Side-chain swaps in a nanobody directed at a Roseibium N-acetyltransferase

Target, the N-acetyltransferase from Roseibium: MFQASGGKWLLEEAREQRVTPEIEIKYAEIGNLEALRQLYLDAFHDEDLYPLVSKLLGGPVPVTSLVADFGGTPVGHVIFTRCTVEPGGVAVALLGPLCVTPGRQKSGIGSALVRSGFDHLKAAVARVFVLGDPKYYARFGFKPDHLVETPCPIPAEWKDAWQSVRLDNGNTAMTGRLIVPDAWNDPSLWSD

Starting nanobody, numbered sequentially along the chain: QVQLQESGGGVVGPGGSLRLACAFSGRTRSIIAIAWFRQTPGEERDFVAAIDLSDGSTSYGDFVEGRFTITRDNAKNTVNLQMNFLKPEDTADYYCAAKVRFKWGFALTYWGQGTQVTVSS

This is the structural model for those sequences.
């Protein structure tokens, strides 16, 4: 879905880094909401993603919402939304947004958030989906997914950015359509 | 969406100079970086230089060794590559690329058509 902002073409970012011991990954709490709003404003200067975040956090469908905390200050955030694939009602998750404060985007925080989210979800969902930069998400085992359709049409140039990764021990291919909560069921989130 | 047009290529002798330009148009507020790459037949594209459009910071491939300078002209929506002290091994097709941020914040790369630089002895 979302990669932390940055304008440089840096080959060094291909290598995974470990977070420092001062960073703690934990569930987001209601006391974090104002800090999260600021985090998204800092990371996404020309976009207003907080309305989506607010709908997901306040909505009826379960989410896994994790913050990366440094000394009481959120420096990263990720949401995984519980979804299904139809037909069959198979439990899956949609990764997004993923946000890291601009000053810390090469320090492994994004990776720690995603991998922690996987740990929280692997007993609950078969697969995680993301719409995002393949160069970034490949590090987590994401690969383009041409078998499970997005809830809304996406531009043809985005086809390989629609990706998934298996979390369970199965080998069976998954086909169908991703069914998302109303917060995600807006065509404008799936087009430019 | 985003359109990129390179210009300024040509033929020059060793030690000469050329100035490439990349004009960009369309959804220019979504462009977060502009870069130059080069390619010779049968090889992968090599990174030459990049400029971050938010803070103006720049980076260069190792082979540049201080000979090239990437700059932005805000008034003309262009990014220029000043190439000095050209060598025969700089002969290549030069491509402009733009890293474009979409909704949800993810980025994809758009490529121009390329402009040929030939350094003949």
């Amino acid at each position: 879905m979302f990669q932390a902002s940055g304008g440089k073409w840096l080959l060094e970012e291909a290598r995974e880094q470990r977070v420092t011991p001062e960073i703690e990954i934990k569930y987001a709490e209601i006391g974090n909401l104002e800090a999260l709003r600021q985090l998204y404003l800092d990371a996404f200067h020309d976009e207003d993603l907080y309305p989506l975040v607010s709908k997901l956090l306040g909505g009826p469908v379960p989410v896994t919402s994790l913050v990366a905390d440094f000394g009481g200050t959120p420096v990263g955030h990720v949401i995984f939304t519980r979804c299904t694939v139809e037909p069959g009602g198979v439990a899956v998750a949609l990764l997004g947004p993923l946000c890291v404060t601009p000053g810390r985007q090469k320090s492994g925080i994004g990776s720690a958030l995603v991998r922690s989210g996987f740990d929280h979800l692997k007993a609950a969902v078969a697969r995680v989906f993301v719409l995002g930069d393949p160069k970034y998400y490949a590090r987590f085992g994401f690969k383009p997914d041409h078998l499970v359709e997005t809830p809304c049409p996406i531009p043809a140039e985005w086809k390989d950015a629609w990706q998934s990764v298996r979390l369970d021990n199965g080998n069976t291919a998954m086909t169908g359509r991703l069914i998302v909560p109303d917060a995600w069921n807006d065509p404008s989130l799936w087009s430019d | 969406q985003v359109q990129l047009q390179e210009s300024g290529g040509g033929v020059v002798g060793p030690g000469g100079s050329l100035r490439l330009a990349c004009a960009f148009s369309g959804r220019t507020r979504s462009i977060i970086a502009i870069a130059w790459f080069r390619q010779t037949p049968g090889e992968e594209r090599d990174f030459v230089a990049a400029i971050d459009l938010s803070d103006g910071s720049t980076s260069y491939g190792d082979f540049v060794e201080g000979r090239f300078t990437i700059t932005r002209d805000n008034a003309k929506n262009t990014v220029n590559l000043q190439m000095n002290f050209l060598k025969p091994e700089d002969t290549a097709d030069y491509y402009c690329a733009a890293k474009v941020r979409f909704k949800w914040g993810f980025a994809l790369t758009y490529w121009g058509q390329g402009t040929q630089v030939t350094v003949s002895s």

All structures and effects on binding described here were computed, by predicting each complex and scoring its interface, and none was measured.

1. The first candidate made two swaps in the nanobody's CDR3, K to R at position 103 and F to K at position 106. Neither old residue had assignable contacts, because the starting design could not be placed reliably on the target. The candidate was inferior by the score. It too lacked a dependable pose, leaving no structural explanation, and the starting sequence remained the working design.

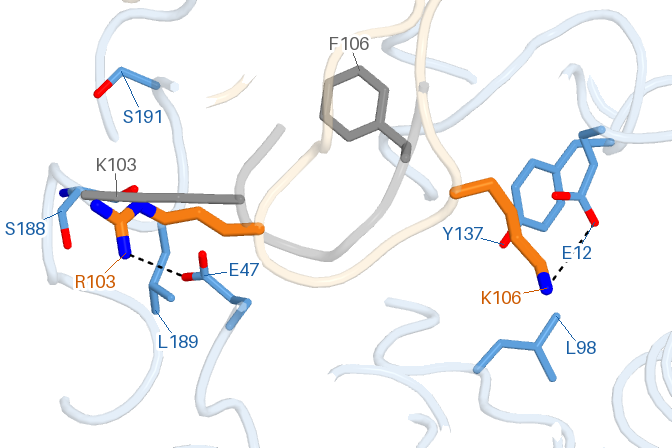
The swaps F to K at 106 and K to R at 103, with target E47, Y137, S188 and L189; old side chains are gray, new ones orange and target residues blue. Here and below, any dashes link polar atoms that lie close in one sampled model; the text follows the consensus of the predictions, so the two can differ.

2. K was swapped to R at position 99 in CDR3, where the lysine's partners were likewise unknown. Predicted affinity rose, and this became the working design. The nanobody now had a defined position, with R99 lying against target W9 and forming a salt bridge to target D133. Arginine's flat, charged group can rest on an aromatic ring while pairing with a carboxylate, which probably helped it link these two target loops.

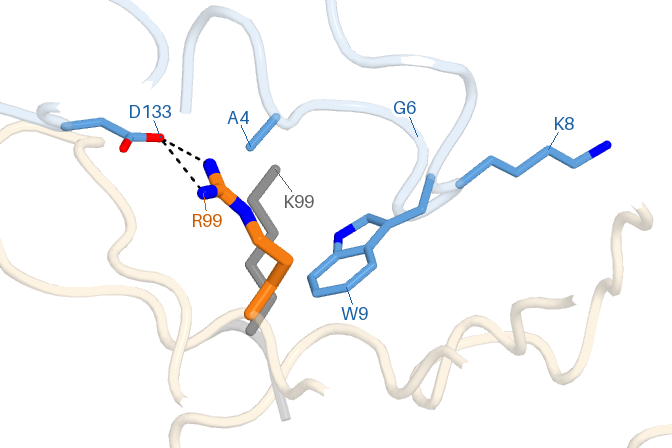
K to R at position 99, with target A4, W9 and D133.

3. Three CDR3 swaps came together: F to L at position 102, F to D at 106 and L to I at 108. All three old residues had rested on target W158, with F102 also meeting target D192, F106 meeting G132, and L108 meeting P134. The combination was predicted to impair binding and was dropped. Its pose was uncertain, possibly because so much nonpolar contact around the tryptophan changed at once.

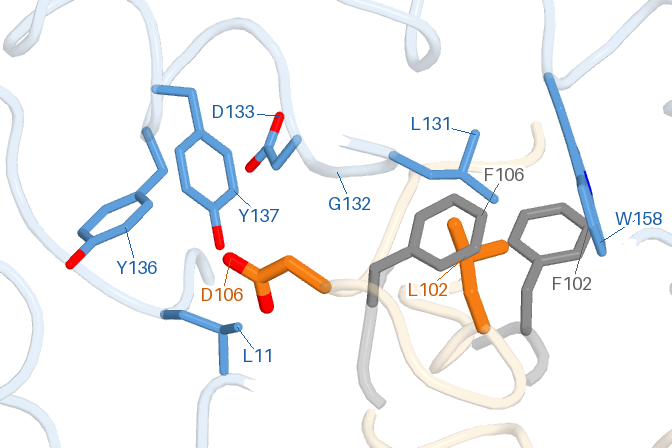
F to D at 106 and F to L at 102, with target L131, G132, D133 and W158.

4. The swap of F to D at position 106 was made alone, removing the ring that lay against target G132 and W158. It was predicted to be damaging and was not kept. No trustworthy pose emerged. In this background, the aspartate may have given up useful packing while bringing a negative charge near target D133.

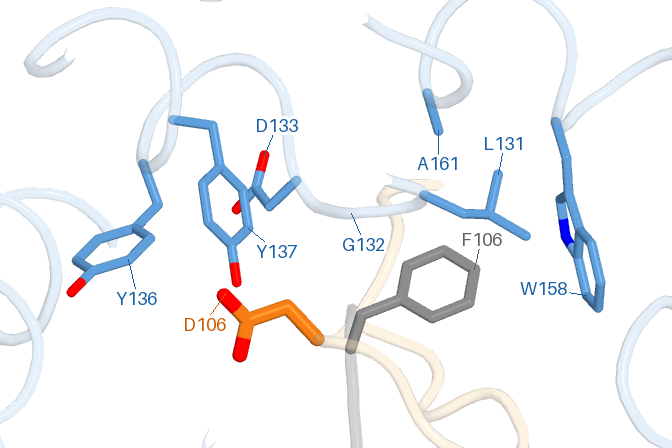
F to D at position 106, with target G132, D133 and W158.

5. D to R at position 52 in CDR2 was paired with A to V at position 98 in CDR3. D52 had only grazed target G7 and K8, and A98 had just reached target W9. By the score, this candidate was inferior to the working design, and its placement was unresolved. An arginine near the target's lysine could be repulsive, and valine could crowd the loop base, but the two effects were not separated.

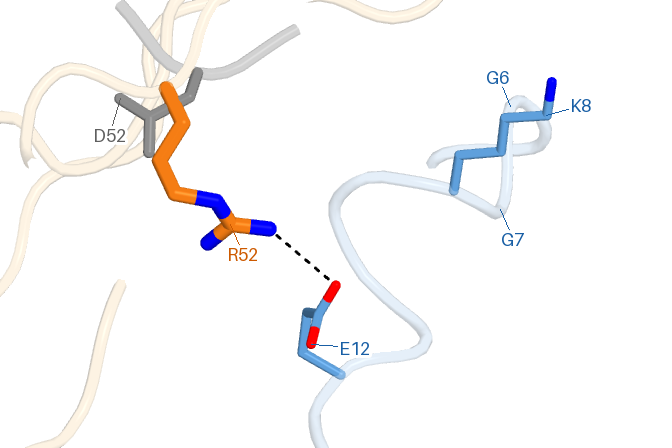
D to R at position 52, with target G6, G7 and K8.

6. The next candidate carried A to P at position 33 in CDR1 and R to F at position 99. A33 had lightly brushed target G7 and W9, while R99 had joined W9 to D133. Predicted affinity fell sharply, and both swaps were discarded. The model offered no reliable complex. Phenylalanine cannot form the salt bridge, and proline may also have distorted the nanobody's backbone.

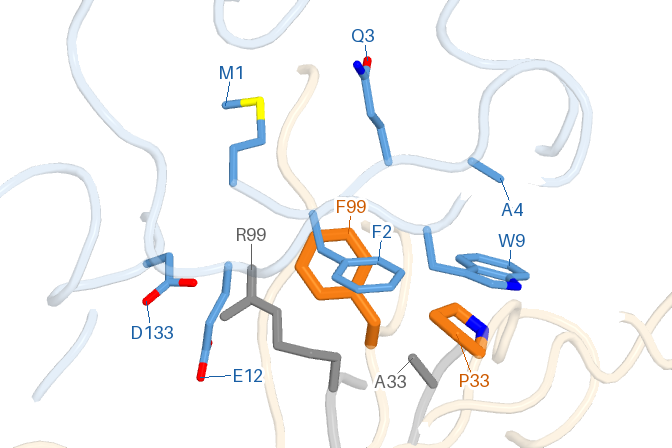
R to F at 99 and A to P at 33, with target F2, W9 and D133.

7. S to R at position 54 in CDR2 was combined with F to L at 102 and L to I at 108. S54 had no consistent partner, whereas F102 had touched target W158 and D192, and L108 had touched P134 and W158. The set was predicted to impair binding, so the working design stood. With the pose undetermined, disturbed packing around W158 was only a possible cause.

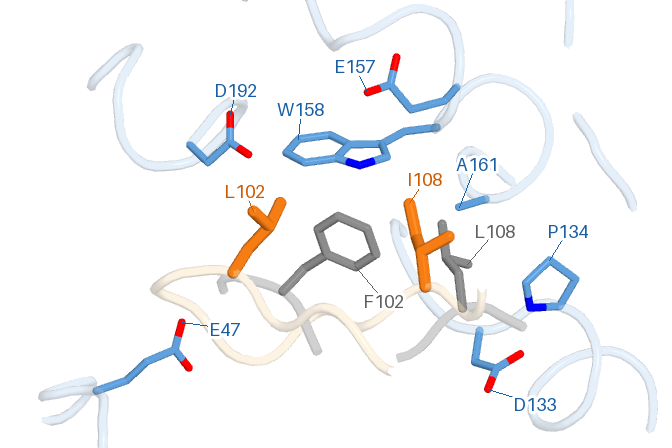
F to L at 102 and L to I at 108, with target P134, W158 and D192.

8. R was swapped to K at position 27 in CDR1, and R to G at position 99. The arginines had formed salt bridges to target D192 and D133, respectively, and R99 had also lain against target W9. This pair was predicted to be severely damaging and was rejected. The nanobody lost its defined placement. Lysine preserves the charge at 27 while glycine removes the whole side chain at 99, making the latter the likelier, though unproven, cause.

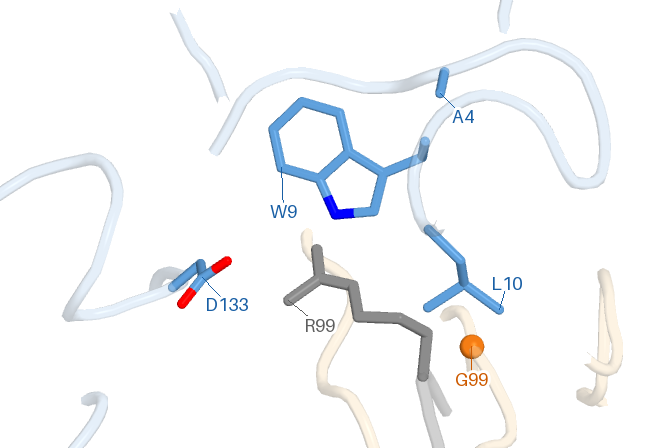
R to G at position 99, with target A4, W9 and D133.

9. S to R at position 54 was now joined with F to D at position 106. The serine had made no lasting contact, and the phenylalanine had packed against target G132 and W158. The candidate was superior by the score and became the working design. In a shifted pose, D106 met target M1, G132 and D133 and hydrogen-bonded to the D133 backbone, despite the neighboring like charge. Nanobody F102 gained target L131 and G132, and R101 gained target D46, while F102 and K103 left target D192 and W104 left target L49. Since D106 alone had been unfavorable, R54 apparently made the difference, although its faint contact with target H45 did not explain how.

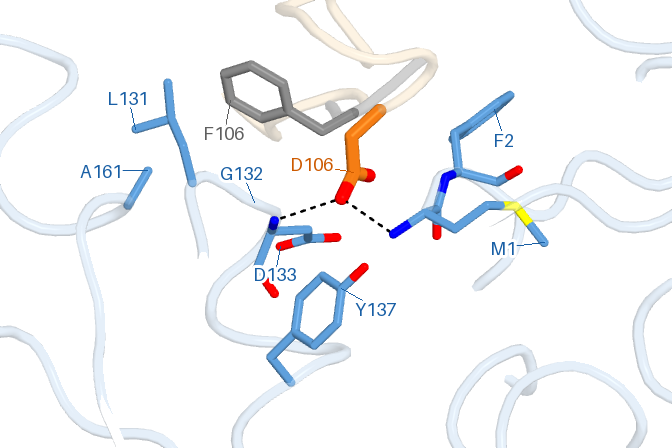
F to D at position 106, with target M1, L131, G132 and D133.

10. Two reversions, R to S at position 54 and R to K at 99, accompanied D to N at 106. R54 had grazed target H45, R99 had engaged target F2, W9 and D133, and D106 had lain along target M1, G132 and D133. Predicted affinity fell, and the working design was retained. S54 had no stable partner, and K99 kept W9 but paired with target E13 instead of D133. N106 touched target G132 and hydrogen-bonded to the L131 backbone. Losing both links to D133 may have outweighed the relief of charge repulsion.

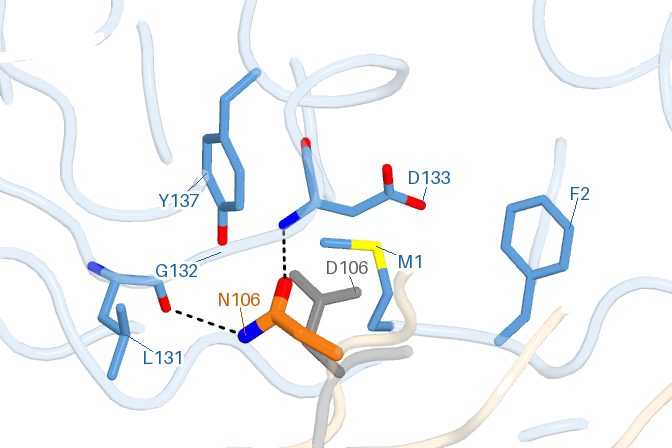
D to N at position 106, with target L131, G132 and D133.

11. I was swapped to L at position 32 in CDR1, and L to I at position 108. I32 had no regular contact with the target, while L108 had rested on target D133. The swaps were predicted to impair binding greatly and were set aside. No credible pose remained. Both merely move a side-chain branch, which might alter loop shape, but the contacts did not account for so large an effect.

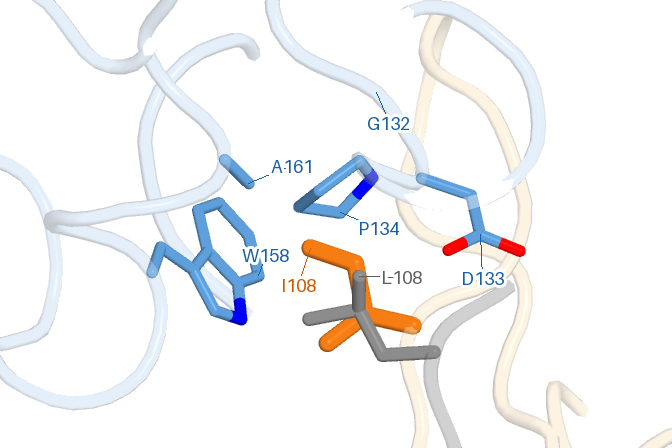
L to I at position 108, with target D133, P134 and W158.

12. A single swap, T to L at position 109 in CDR3, replaced a residue that had packed against target W9. The result was far inferior by the score and was not adopted. Its position on the target was indeterminate. Leucine is larger than threonine and lacks its hydroxyl and β-branch, so the site may require a compact or polar residue.

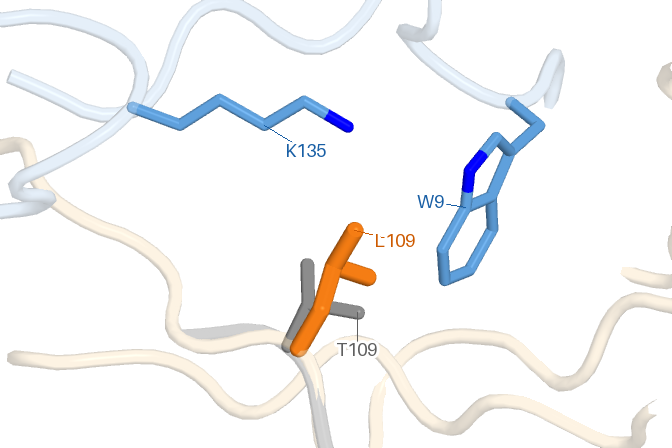
T to L at position 109, laid onto the earlier design's pose, with target W9 and K135.

13. I was swapped to M at position 34 in CDR1, where the isoleucine had made only glancing contact with target W9. The swap was predicted to be tolerated, with essentially no change, and the working design kept I34. Methionine touched W9 just as lightly. Nanobody F47 moved from target W9 to L10, and nanobody A50 gained target G6. Position 34 probably lay too far from the target for this exchange of nonpolar residues to matter.

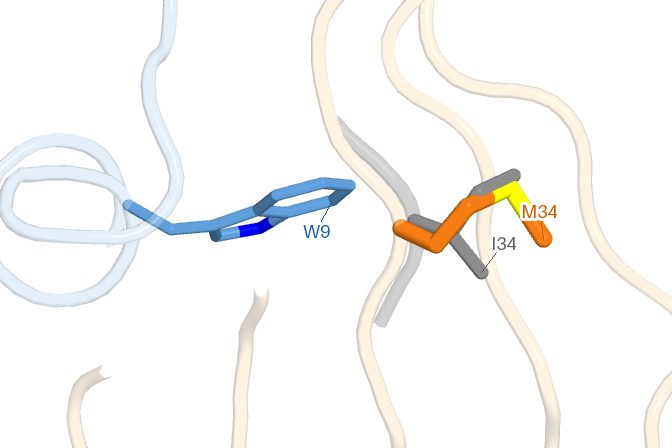
I to M at position 34, with target W9.

14. V to A at position 100 in CDR3 was combined with F to L at 102 and L to I at 108. V100 had no persistent partner, F102 had contacted target L131, G132, W158 and A161, and L108 had contacted target D133. Predicted affinity rose, and all three swaps entered the working design. A100 still lacked a steady contact, L102 kept the phenylalanine's partners, and I108 now rested on target W158 and A161. Nanobody R101 gave up target D46 and gained a backbone hydrogen bond to W158, T109 gained one to target D133, and R27 switched its salt bridge from target D192 to E157. L102 and I108 had both appeared in unfavorable candidates, so their fit may have depended on the shifted pose, the smaller A100, or both.

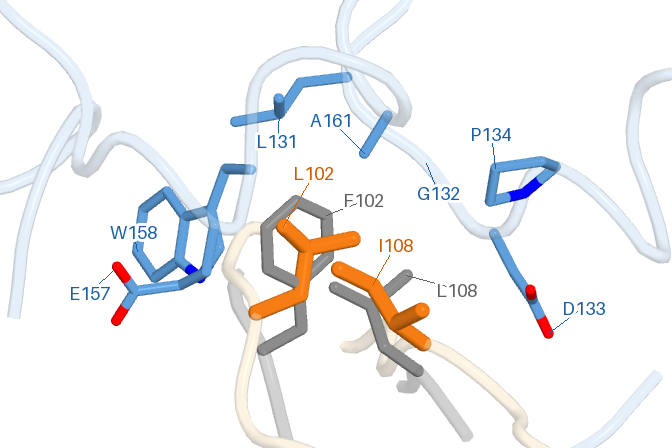
F to L at 102 and L to I at 108, with target L131, G132, W158 and A161.

15. Two alanines were replaced, A to V at position 50 in CDR2 and A to D at position 98. A50 had packed against target W9, and A98 had skimmed the same residue. A steep fall in predicted affinity left the working design unchanged. The complex could not be modelled with confidence. Valine may have crowded the tryptophan, or aspartate may have introduced a poorly solvated charge nearby.

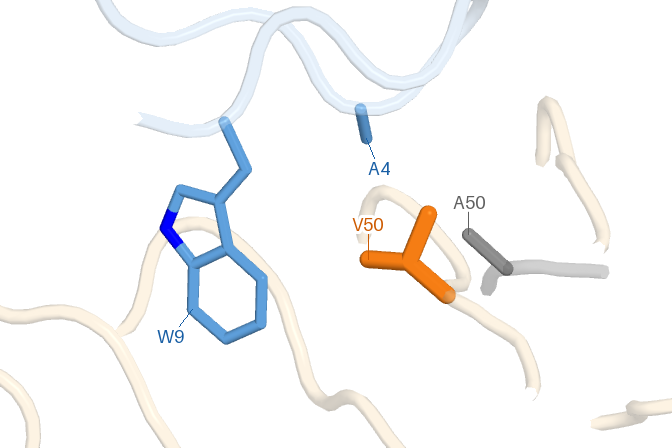
A to V at position 50, with target A4 and W9.

16. R was swapped to L at position 99, and L to V at position 102. R99 had hydrogen-bonded to the backbone of target F2 besides engaging W9 and D133, and L102 had lain among target L131, G132, W158 and A161. The pair was predicted to be highly damaging and was dropped. The pose was again ill-defined. Leucine can make neither of the arginine's polar bonds, and valine may have been too short for the nonpolar patch.

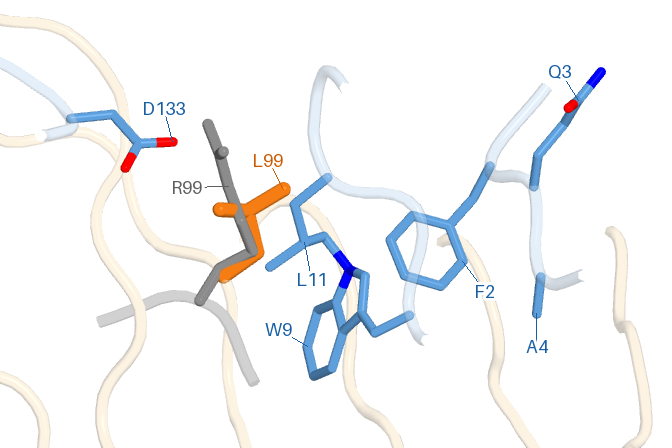
R to L at position 99, with target F2, W9 and D133.

The best design overall was candidate 14, which differed from the start in carrying R54, R99, A100, L102, D106 and I108. It was far superior to the start by the score, although its predicted interface was only moderately confident.

Final nanobody: QVQLQESGGGVVGPGGSLRLACAFSGRTRSIIAIAWFRQTPGEERDFVAAIDLRDGSTSYGDFVEGRFTITRDNAKNTVNLQMNFLKPEDTADYYCAARARLKWGDAITYWGQGTQVTVSS

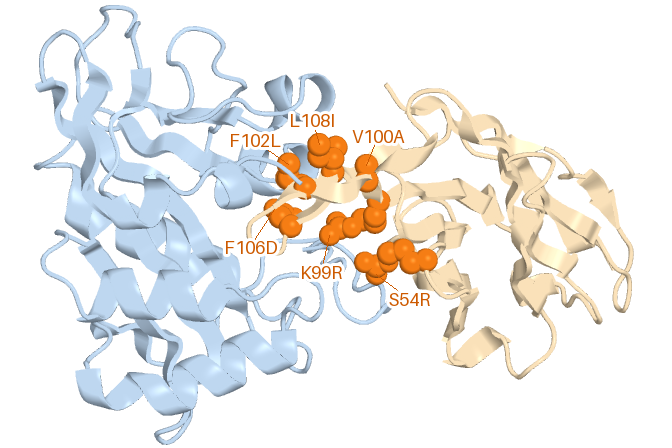
The whole final complex, with the target pale blue, the nanobody pale orange and the side chains that differ from the start shown as orange spheres.

The predictions favored a binder that gripped target W9 while laying CDR3 along target residues 131 to 135 and W158. Arginine at nanobody position 99 had the clearest support, linking target F2, W9 and D133. Nanobody alanines 33, 35, 50 and 97, with F37 and F47, surrounded W9. Medium-sized nonpolar side chains at nanobody 102 and 108 suited target W158 and A161, while small polar residues at 106 and 109 hydrogen-bonded to target D133.

Nanobody W104, which was never varied, packed against target L94, L131, W184 and W190. Positive side chains matched the surrounding acids, with nanobody R27, R54 and K103 pairing with target E157, D46 and E47, respectively.

The predictions disfavored leucine at nanobody 109 and every candidate that replaced R99 or enlarged the alanines near target W9, though the latter changes always came with other swaps. Nanobody D106, L102 and I108 were favored only in combination, with R54 present, and should not be assumed to help on their own.